How can a small protein cover a surface rich in leucine, isoleucine and tryptophan while also accommodating the charged side chains scattered around it? That is the problem posed by this largely helical site on YmfJ, an uncharacterized protein from Bacillus subtilis.

The target sequence is: MSVLENWDSWKNFLGDRLNYAQDKGMSQDTITDLATEIGSYLANEVESKNEQEKVLADLWSVASKDEQHAIANMMVKLVENNSTH

The starting design, a 93-residue minibinder, is: SYKRLIKKLDSLADDEEFFSGEVGEVELKLLSIFIMFIMFGVFKNPILRKATRRFIRRSIRRIKKNFDVNDPDTKSILDTLNFVLNELKKYDQ

Modelled complex:
Amino acid sequence: MSVLENWDSWKNFLGDRLNYAQDKGMSQDTITDLATEIGSYLANEVESKNEQEKVLADLWSVASKDEQHAIANMMVKLVENNSTH
Amino acid sequence: SYKRLIKKLDSLADDEEFFSGEVGEVELKLLSIFIMFIMFGVFKNPILRKATRRFIRRSIRRIKKNFDVNDPDTKSILDTLNFVLNELKKYDQ
């Protein structure tokens, strides 16, 4: 099975890489800006496969630009905080 | 139809500014895309997995062209990209 099918496994991998890259790279605002831009493509075009993805896409669709930015920022924070498990 | 998303990925792969600057900035941009892809279920779609693999292979070429492959920070990006590429291949098995 791919690690990309397991929530905890991919959060651990991406979190470790994110923490490493932040020590070397740009501000969190730049990460969040790109994630926000990508999220709009995803919410409009990717069909949700479960209730959790559906809720996320629906929230994105009703959110303002500032709220989308906040959602993206929370996703990054979620991954950052999971890096030690 | 995934036309706009796939066109966006192709656009990013061709965007020289996306792969310029500090190597850590490039890795952060790529990680943000992968975080959003996992959260929205992109990898559950075989058409989007194929488009993502193409984007990753093109990104690897750009990184090897623009950065020193012996630099540990460049190796970190390449390790990340190769890991995701291999995991996407497992998804298709």
């Amino acid at each position: 099975m791919s690690v990309l099918e397991n929530w905890d496994s991919w959060k651990n991998f991406l979190g470790d890489r994110l923490n490493y890259a932040q020590d070397k790279g740009m501000s969190q605002d730049t990460i969040t800006d790109l994630a926000t831009e990508i999220g709009s493509y995803l919410a409009n075009e990717v069909e949700s496969k479960n209730e959790q993805e559906k809720v996320l896409a629906d929230l994105w669709s009703v959110a303002s630009k500032d709220e989308q930015h906040a959602i993206a920022n929370m996703m990054v924070k979620l991954v950052e905080n999971n890096s030690t498990h | 139809s995934y036309k706009r998303l796939i066109k966006k990925l192709d656009s990013l792969a061709d965007d020289e500014e996306f792969f310029s600057g500090e190597v850590g900035e490039v890795e952060l941009k790529l990680l943000s895309i992968f975080i959003m892809f996992i959260m929205f279920g992109v990898f559950k779609n075989p058409i989007l997995r194929k488009a993502t693999r193409r984007f990753i292979r093109r990104s690897i070429r750009r990184i090897k062209k623009n950065f020193d492959v012996n630099d540990p920070d460049t190796k970190s990006i390449l390790d990340t990209l190769n890991f995701v590429l291999n995991e996407l291949k497992k998804y298709d098995q």

All structures here are computed, and every outcome is inferred from them, with nothing measured. Mutations always refer to the binder, and each variant is built on and compared with the incumbent, the best design so far.

What does S1H+F40V do to the starting design? Predicted affinity falls steeply. The binder's Phe40, in helix 2, lies against target Leu42, Ala43, Leu56, Ala57 and Trp60, whereas its Ser1 hardly reaches the target. Valine is probably too short for that hydrophobic patch, but the variant cannot be placed reliably, and neither mutation is tested alone.

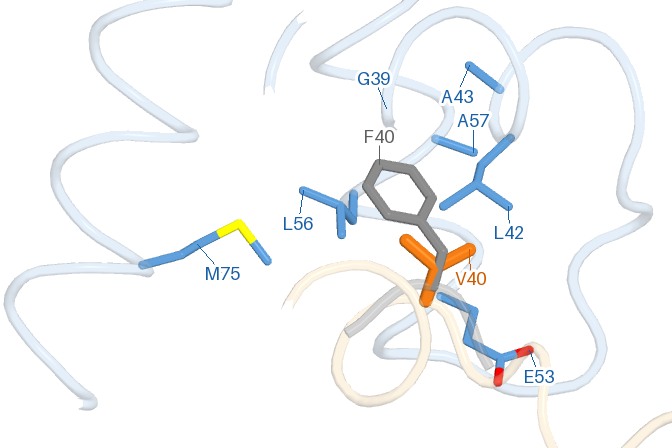
F40V beside target Leu42, Ala43 and Leu56, with the old side chain gray, the new one orange and target residues blue. Dashes in these pictures mark polar contacts in a single prediction; the text follows the consensus of the predictions, so the two can differ.

How does K8M+G24D+K44N compare? It scores below the incumbent. The binder's Met8 gives up a salt bridge to target Glu37, its Asn44 replaces one to target Glu53 with a hydrogen bond, and its Asp24 touches target Lys24. The lost charge pairs may contribute, though their shares cannot be separated.

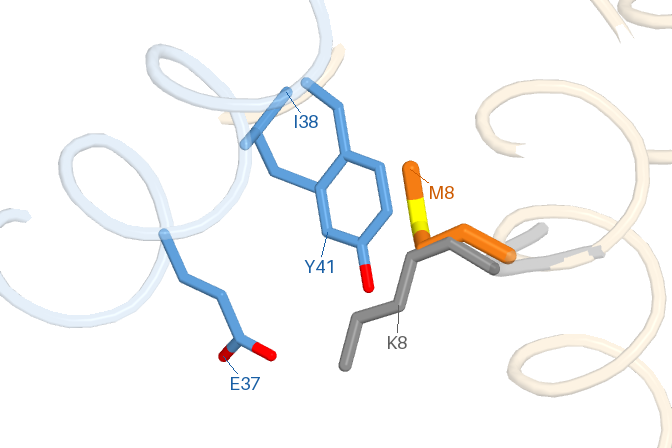
K8M beside target Glu37, Ile38 and Tyr41.

What follows from L28E+N45H? Predicted affinity rises, and this variant becomes the incumbent. Binder loop residue 45, previously without a steady partner, now rests on target Val46, Glu47 and Lys49 and hydrogen-bonds to the Glu47 backbone. Binder residue 28 merely trades target Met26 for Gln22, so the histidine seems the likelier cause.

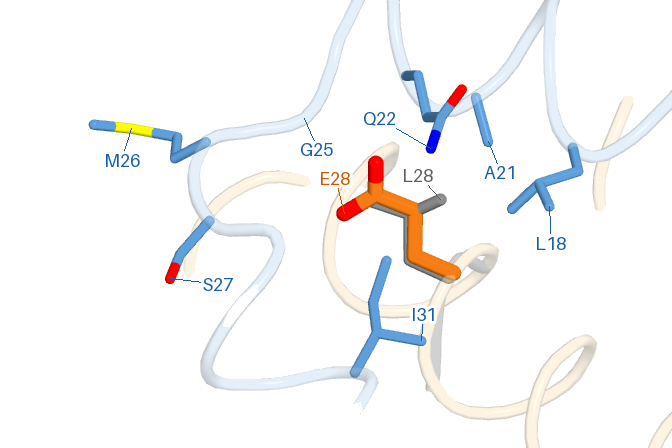
L28E among target Ala21, Gln22, Met26 and Ile31.

What if E28L restores the leucine? Predicted affinity is about level, and the binder keeps Glu28. Both side chains reach target Ala21, Gln22 and Ile31. Since this reversal leaves N45H as the only difference from the start, it points to the histidine as the source of the preceding gain.

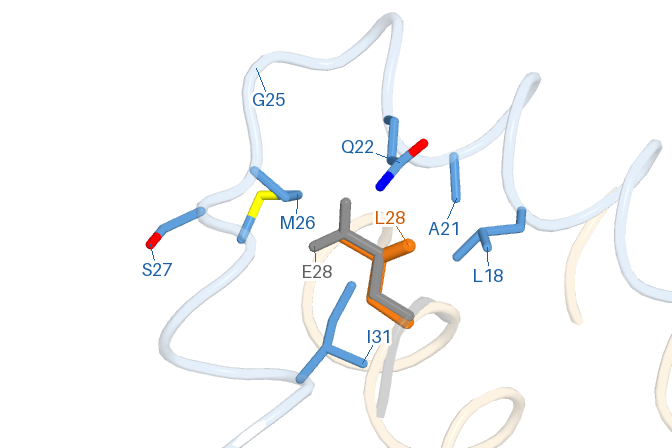
E28L among target Ala21, Gln22, Met26 and Ile31.

How does R4T+D79Q+E87H fare? It is predicted to be tolerated, with no gain, and is not kept. The binder's Thr4 retains the backbone hydrogen bond to target Glu45, its Gln79 bonds to target Arg17, and its His87 still bonds to target Ser2. One set of polar groups appears to substitute for another.

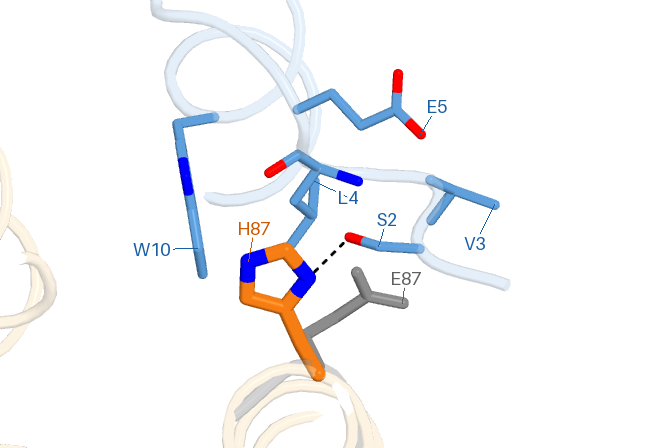
E87H near target Ser2, Val3, Leu4 and Trp10.

What comes of Y91L, near the end of helix 4? Predicted affinity increases slightly, and the mutation is carried forward. Leucine preserves the contacts with target Leu4 and Glu5 and adds Ser2. The smaller side chain may settle more easily against the target's amino terminus.

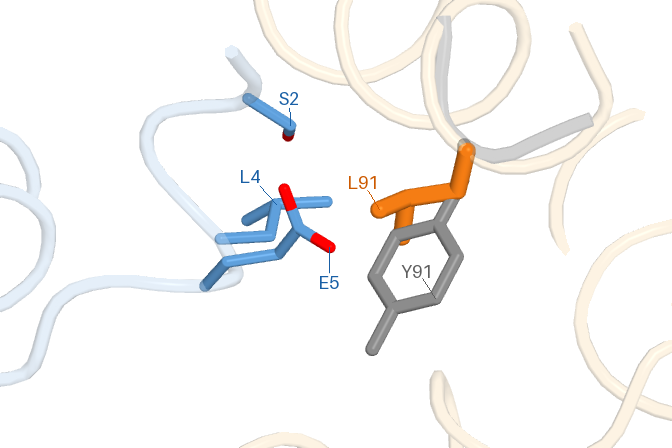
Y91L beside target Ser2, Leu4 and Glu5.

Where does K8I+K29M+F37S stand? It scores about even with the incumbent, which stays. The binder's Ile8 loses target Glu37 and Ile38, its Ser37 largely withdraws from target Ile38 and Leu42, and its Met29 remains on target Leu34. A new salt bridge from binder Arg4 to target Glu45 may compensate, but the contacts do not fully explain the tolerance.

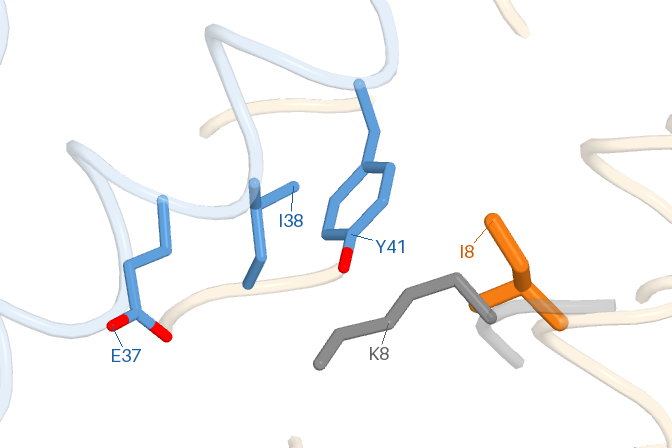
K8I beside target Glu37, Ile38 and Tyr41.

What happens with S32V+M39F, both in helix 2? Predicted affinity hardly moves, and the pair is set aside. The binder's Val32 sits more closely on target Ile31, Leu34 and Ala35, while its Phe39 adds target Leu56 and Leu78 to Trp7, Trp10 and Met75. Neighboring binder residues lose contacts, which may cancel the benefit.

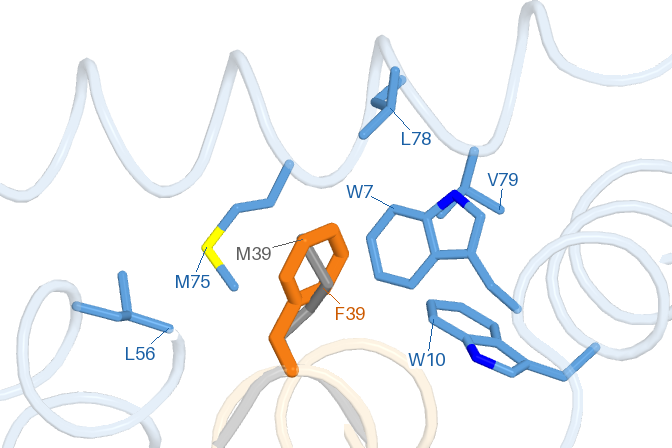
M39F among target Trp7, Trp10, Met75 and Leu78.

What does an aromatic ring do in E28F? It is expected to hurt slightly. Phenylalanine keeps target Leu18, Met26 and Ile31 and reaches Val76, but leaves Ala21 and Gln22. Since leucine is tolerated here, the ring's shape or bulk is a likelier problem than the loss of charge.

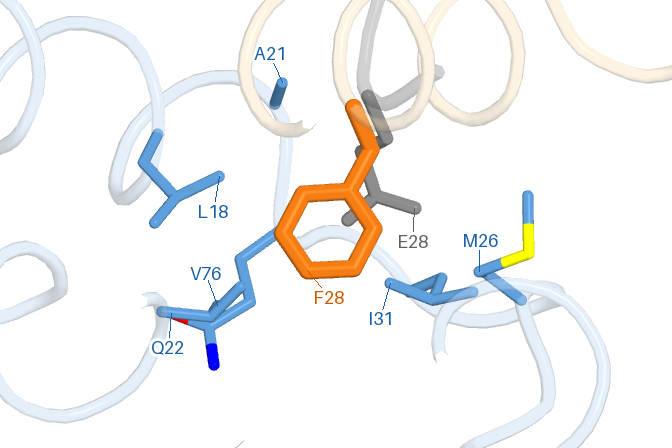
E28F among target Leu18, Ala21, Gln22 and Val76.

How does G24F+E25M+D73W rank? Predicted affinity decreases. The binder's Asp73, in helix 4, forms a hydrogen bond with target Tyr20 and a salt bridge with Lys24; tryptophan touches both but makes neither bond. Binder Phe24 and Met25 lean on target Met26. The added nonpolar contact may not repay the lost polar pairing.

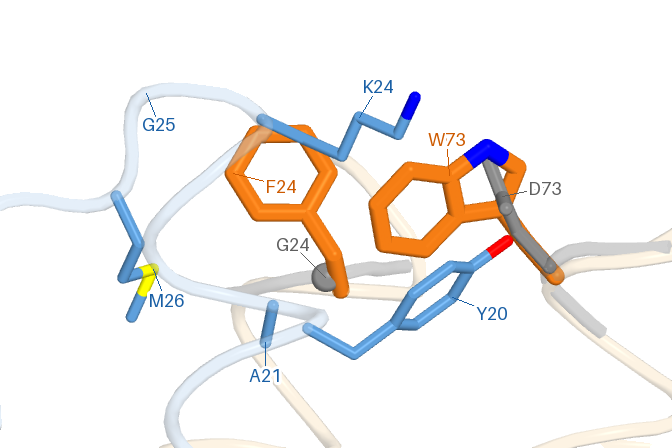
D73W and G24F near target Tyr20, Lys24 and Met26.

What is the effect of F37L+F40V+L91F? It is predicted to be severely damaging. The binder's Val40 reaches only target Leu42, its Leu37 just grazes target Ile38 and Leu42, and its Phe91 keeps the partners leucine had. Both steep declines share F40V, while an earlier variant loses binder Phe37 at little cost, so suspicion falls on the valine.

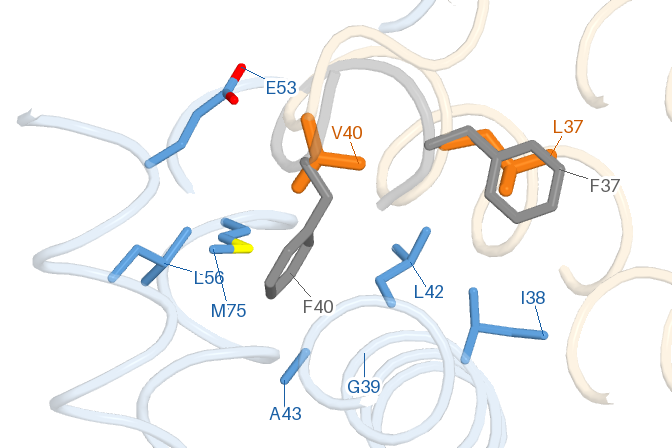
F40V and F37L beside target Ile38, Leu42 and Leu56.

What about S32V+I38S+M39F? It scores slightly above the incumbent and replaces it. The binder's Ser38 hydrogen-bonds to target Trp10, where isoleucine made nonpolar contact with Leu4 and Trp10. Binder Val32 meets target Ile31 and Ala35, and binder Phe39 meets target Trp7, Met75 and Leu78. Because S32V+M39F alone is neutral, I38S makes the difference in this setting, perhaps through its bond or by making room beside the new ring.

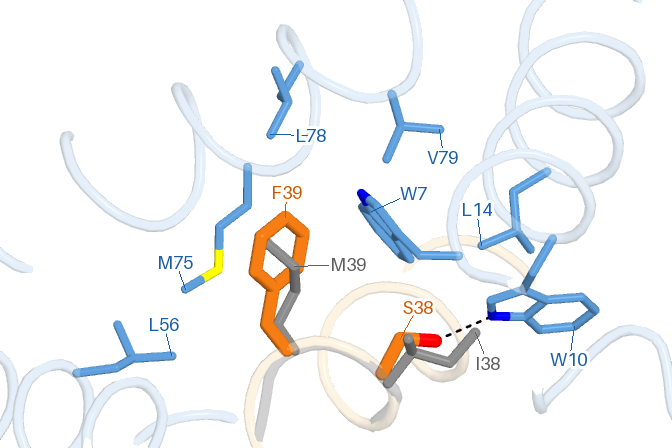
M39F and I38S near target Trp7, Trp10, Met75 and Leu78.

How does the interface respond to M36Y? Predicted affinity holds steady, and methionine stays. From helix 2, tyrosine keeps target Ala35 and Met75, loses Trp60, adds Leu34, Ile38 and Ala72, and bonds to the Ile31 backbone. Losses here and elsewhere may offset the wider reach.

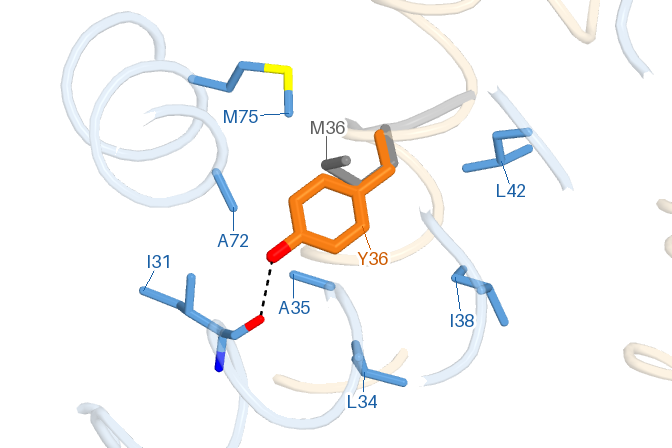
M36Y among target Ile31, Ala35, Ala72 and Met75.

What results from K8Y+E22S+S38G? The variant roughly ties with the incumbent and is not adopted. The binder's Tyr8 turns the salt bridge to target Glu37 into a hydrogen bond, its loop residue 22 still has no lasting partner, and its Gly38 loses the bond to target Trp10. This hints that small size matters more than that bond at binder position 38.

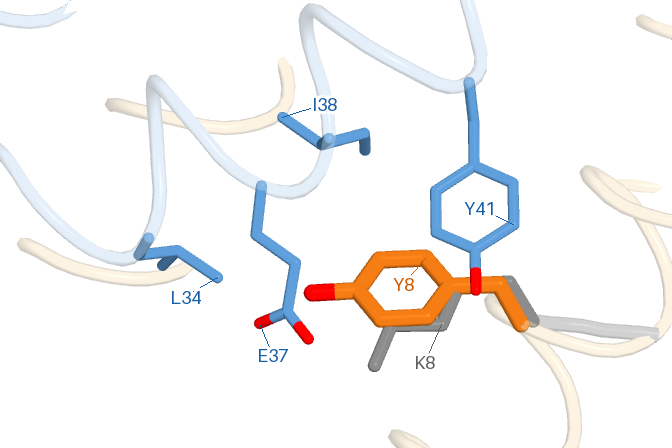
K8Y beside target Glu37, Ile38 and Tyr41.

What does E87L+L88F do in helix 4? Predicted affinity falls. The binder's Glu87 hydrogen-bonds to target Ser2 and the Val3 backbone, whereas leucine only touches Trp10. Binder Phe88 loses the hold that leucine had on target Leu4. The target's amino terminus probably needs a polar partner, consistent with the earlier tolerance of histidine.

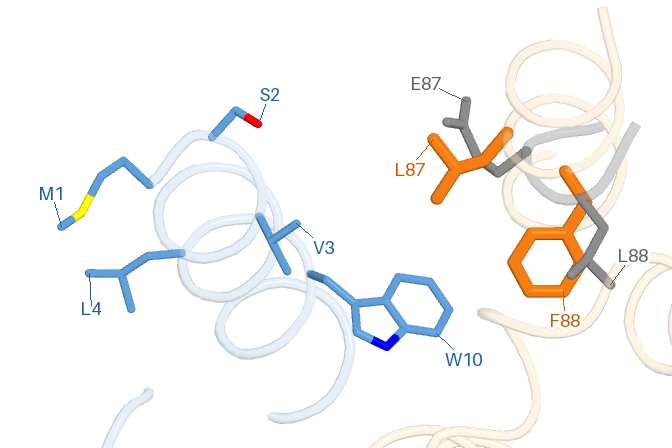
E87L and L88F near target Ser2, Val3, Leu4 and Trp10.

Where does G24I+F40L land? It is predicted to be tolerated, and the incumbent stands. The binder's Ile24 reaches target Tyr20, Ala21 and Lys24. Its Leu40 loses target Ala43 and Trp60 but keeps Leu42 and Leu56 and adds Ala57. Leucine apparently spans a patch that valine cannot, although the new isoleucine could mask a cost.

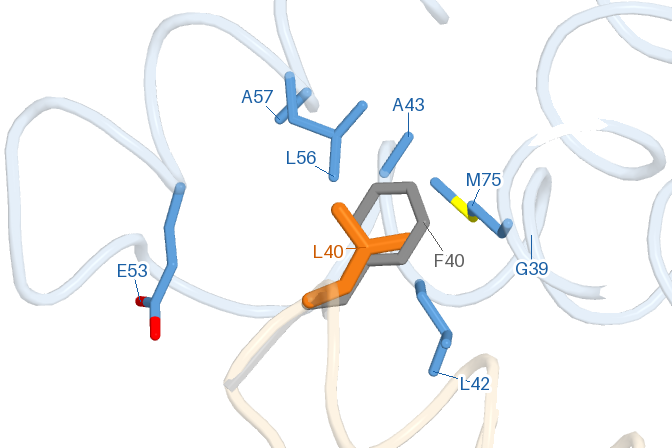
F40L beside target Leu42, Leu56 and Ala57.

The best design overall carries L28E+S32V+I38S+M39F+N45H+Y91L. It scores far above the start, and its interface is predicted with confidence.

Its sequence is: SYKRLIKKLDSLADDEEFFSGEVGEVEEKLLVIFIMFSFFGVFKHPILRKATRRFIRRSIRRIKKNFDVNDPDTKSILDTLNFVLNELKKLDQ

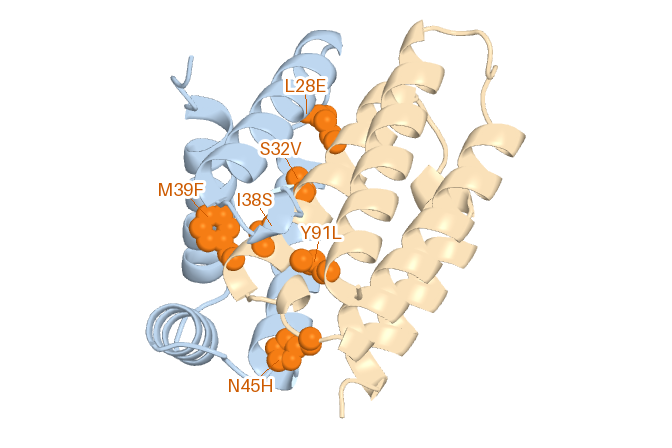
The final complex, with the target pale blue, the binder pale orange and the side chains that differ from the start as orange spheres.

For this target, the predictions favor a hydrophobic face on binder helix 2, with Ile35, Met36 and Phe39 around target Met75, and phenylalanine, or perhaps leucine, at position 40 to reach target Leu42 and Leu56. Beside binder Phe39, a small residue suits position 38. Around this core they favor polar anchors: binder His45 at the target Glu47 backbone, and probably binder Lys44 at target Glu53, binder Asp73 at target Tyr20 and Lys24, and a hydrogen-bonding side chain at binder position 87. Leucine is slightly preferred to tyrosine at 91. They argue mildly against phenylalanine at 28 and, on the evidence of combined mutations, against stripping the polar anchors or, above all, shortening position 40 to valine.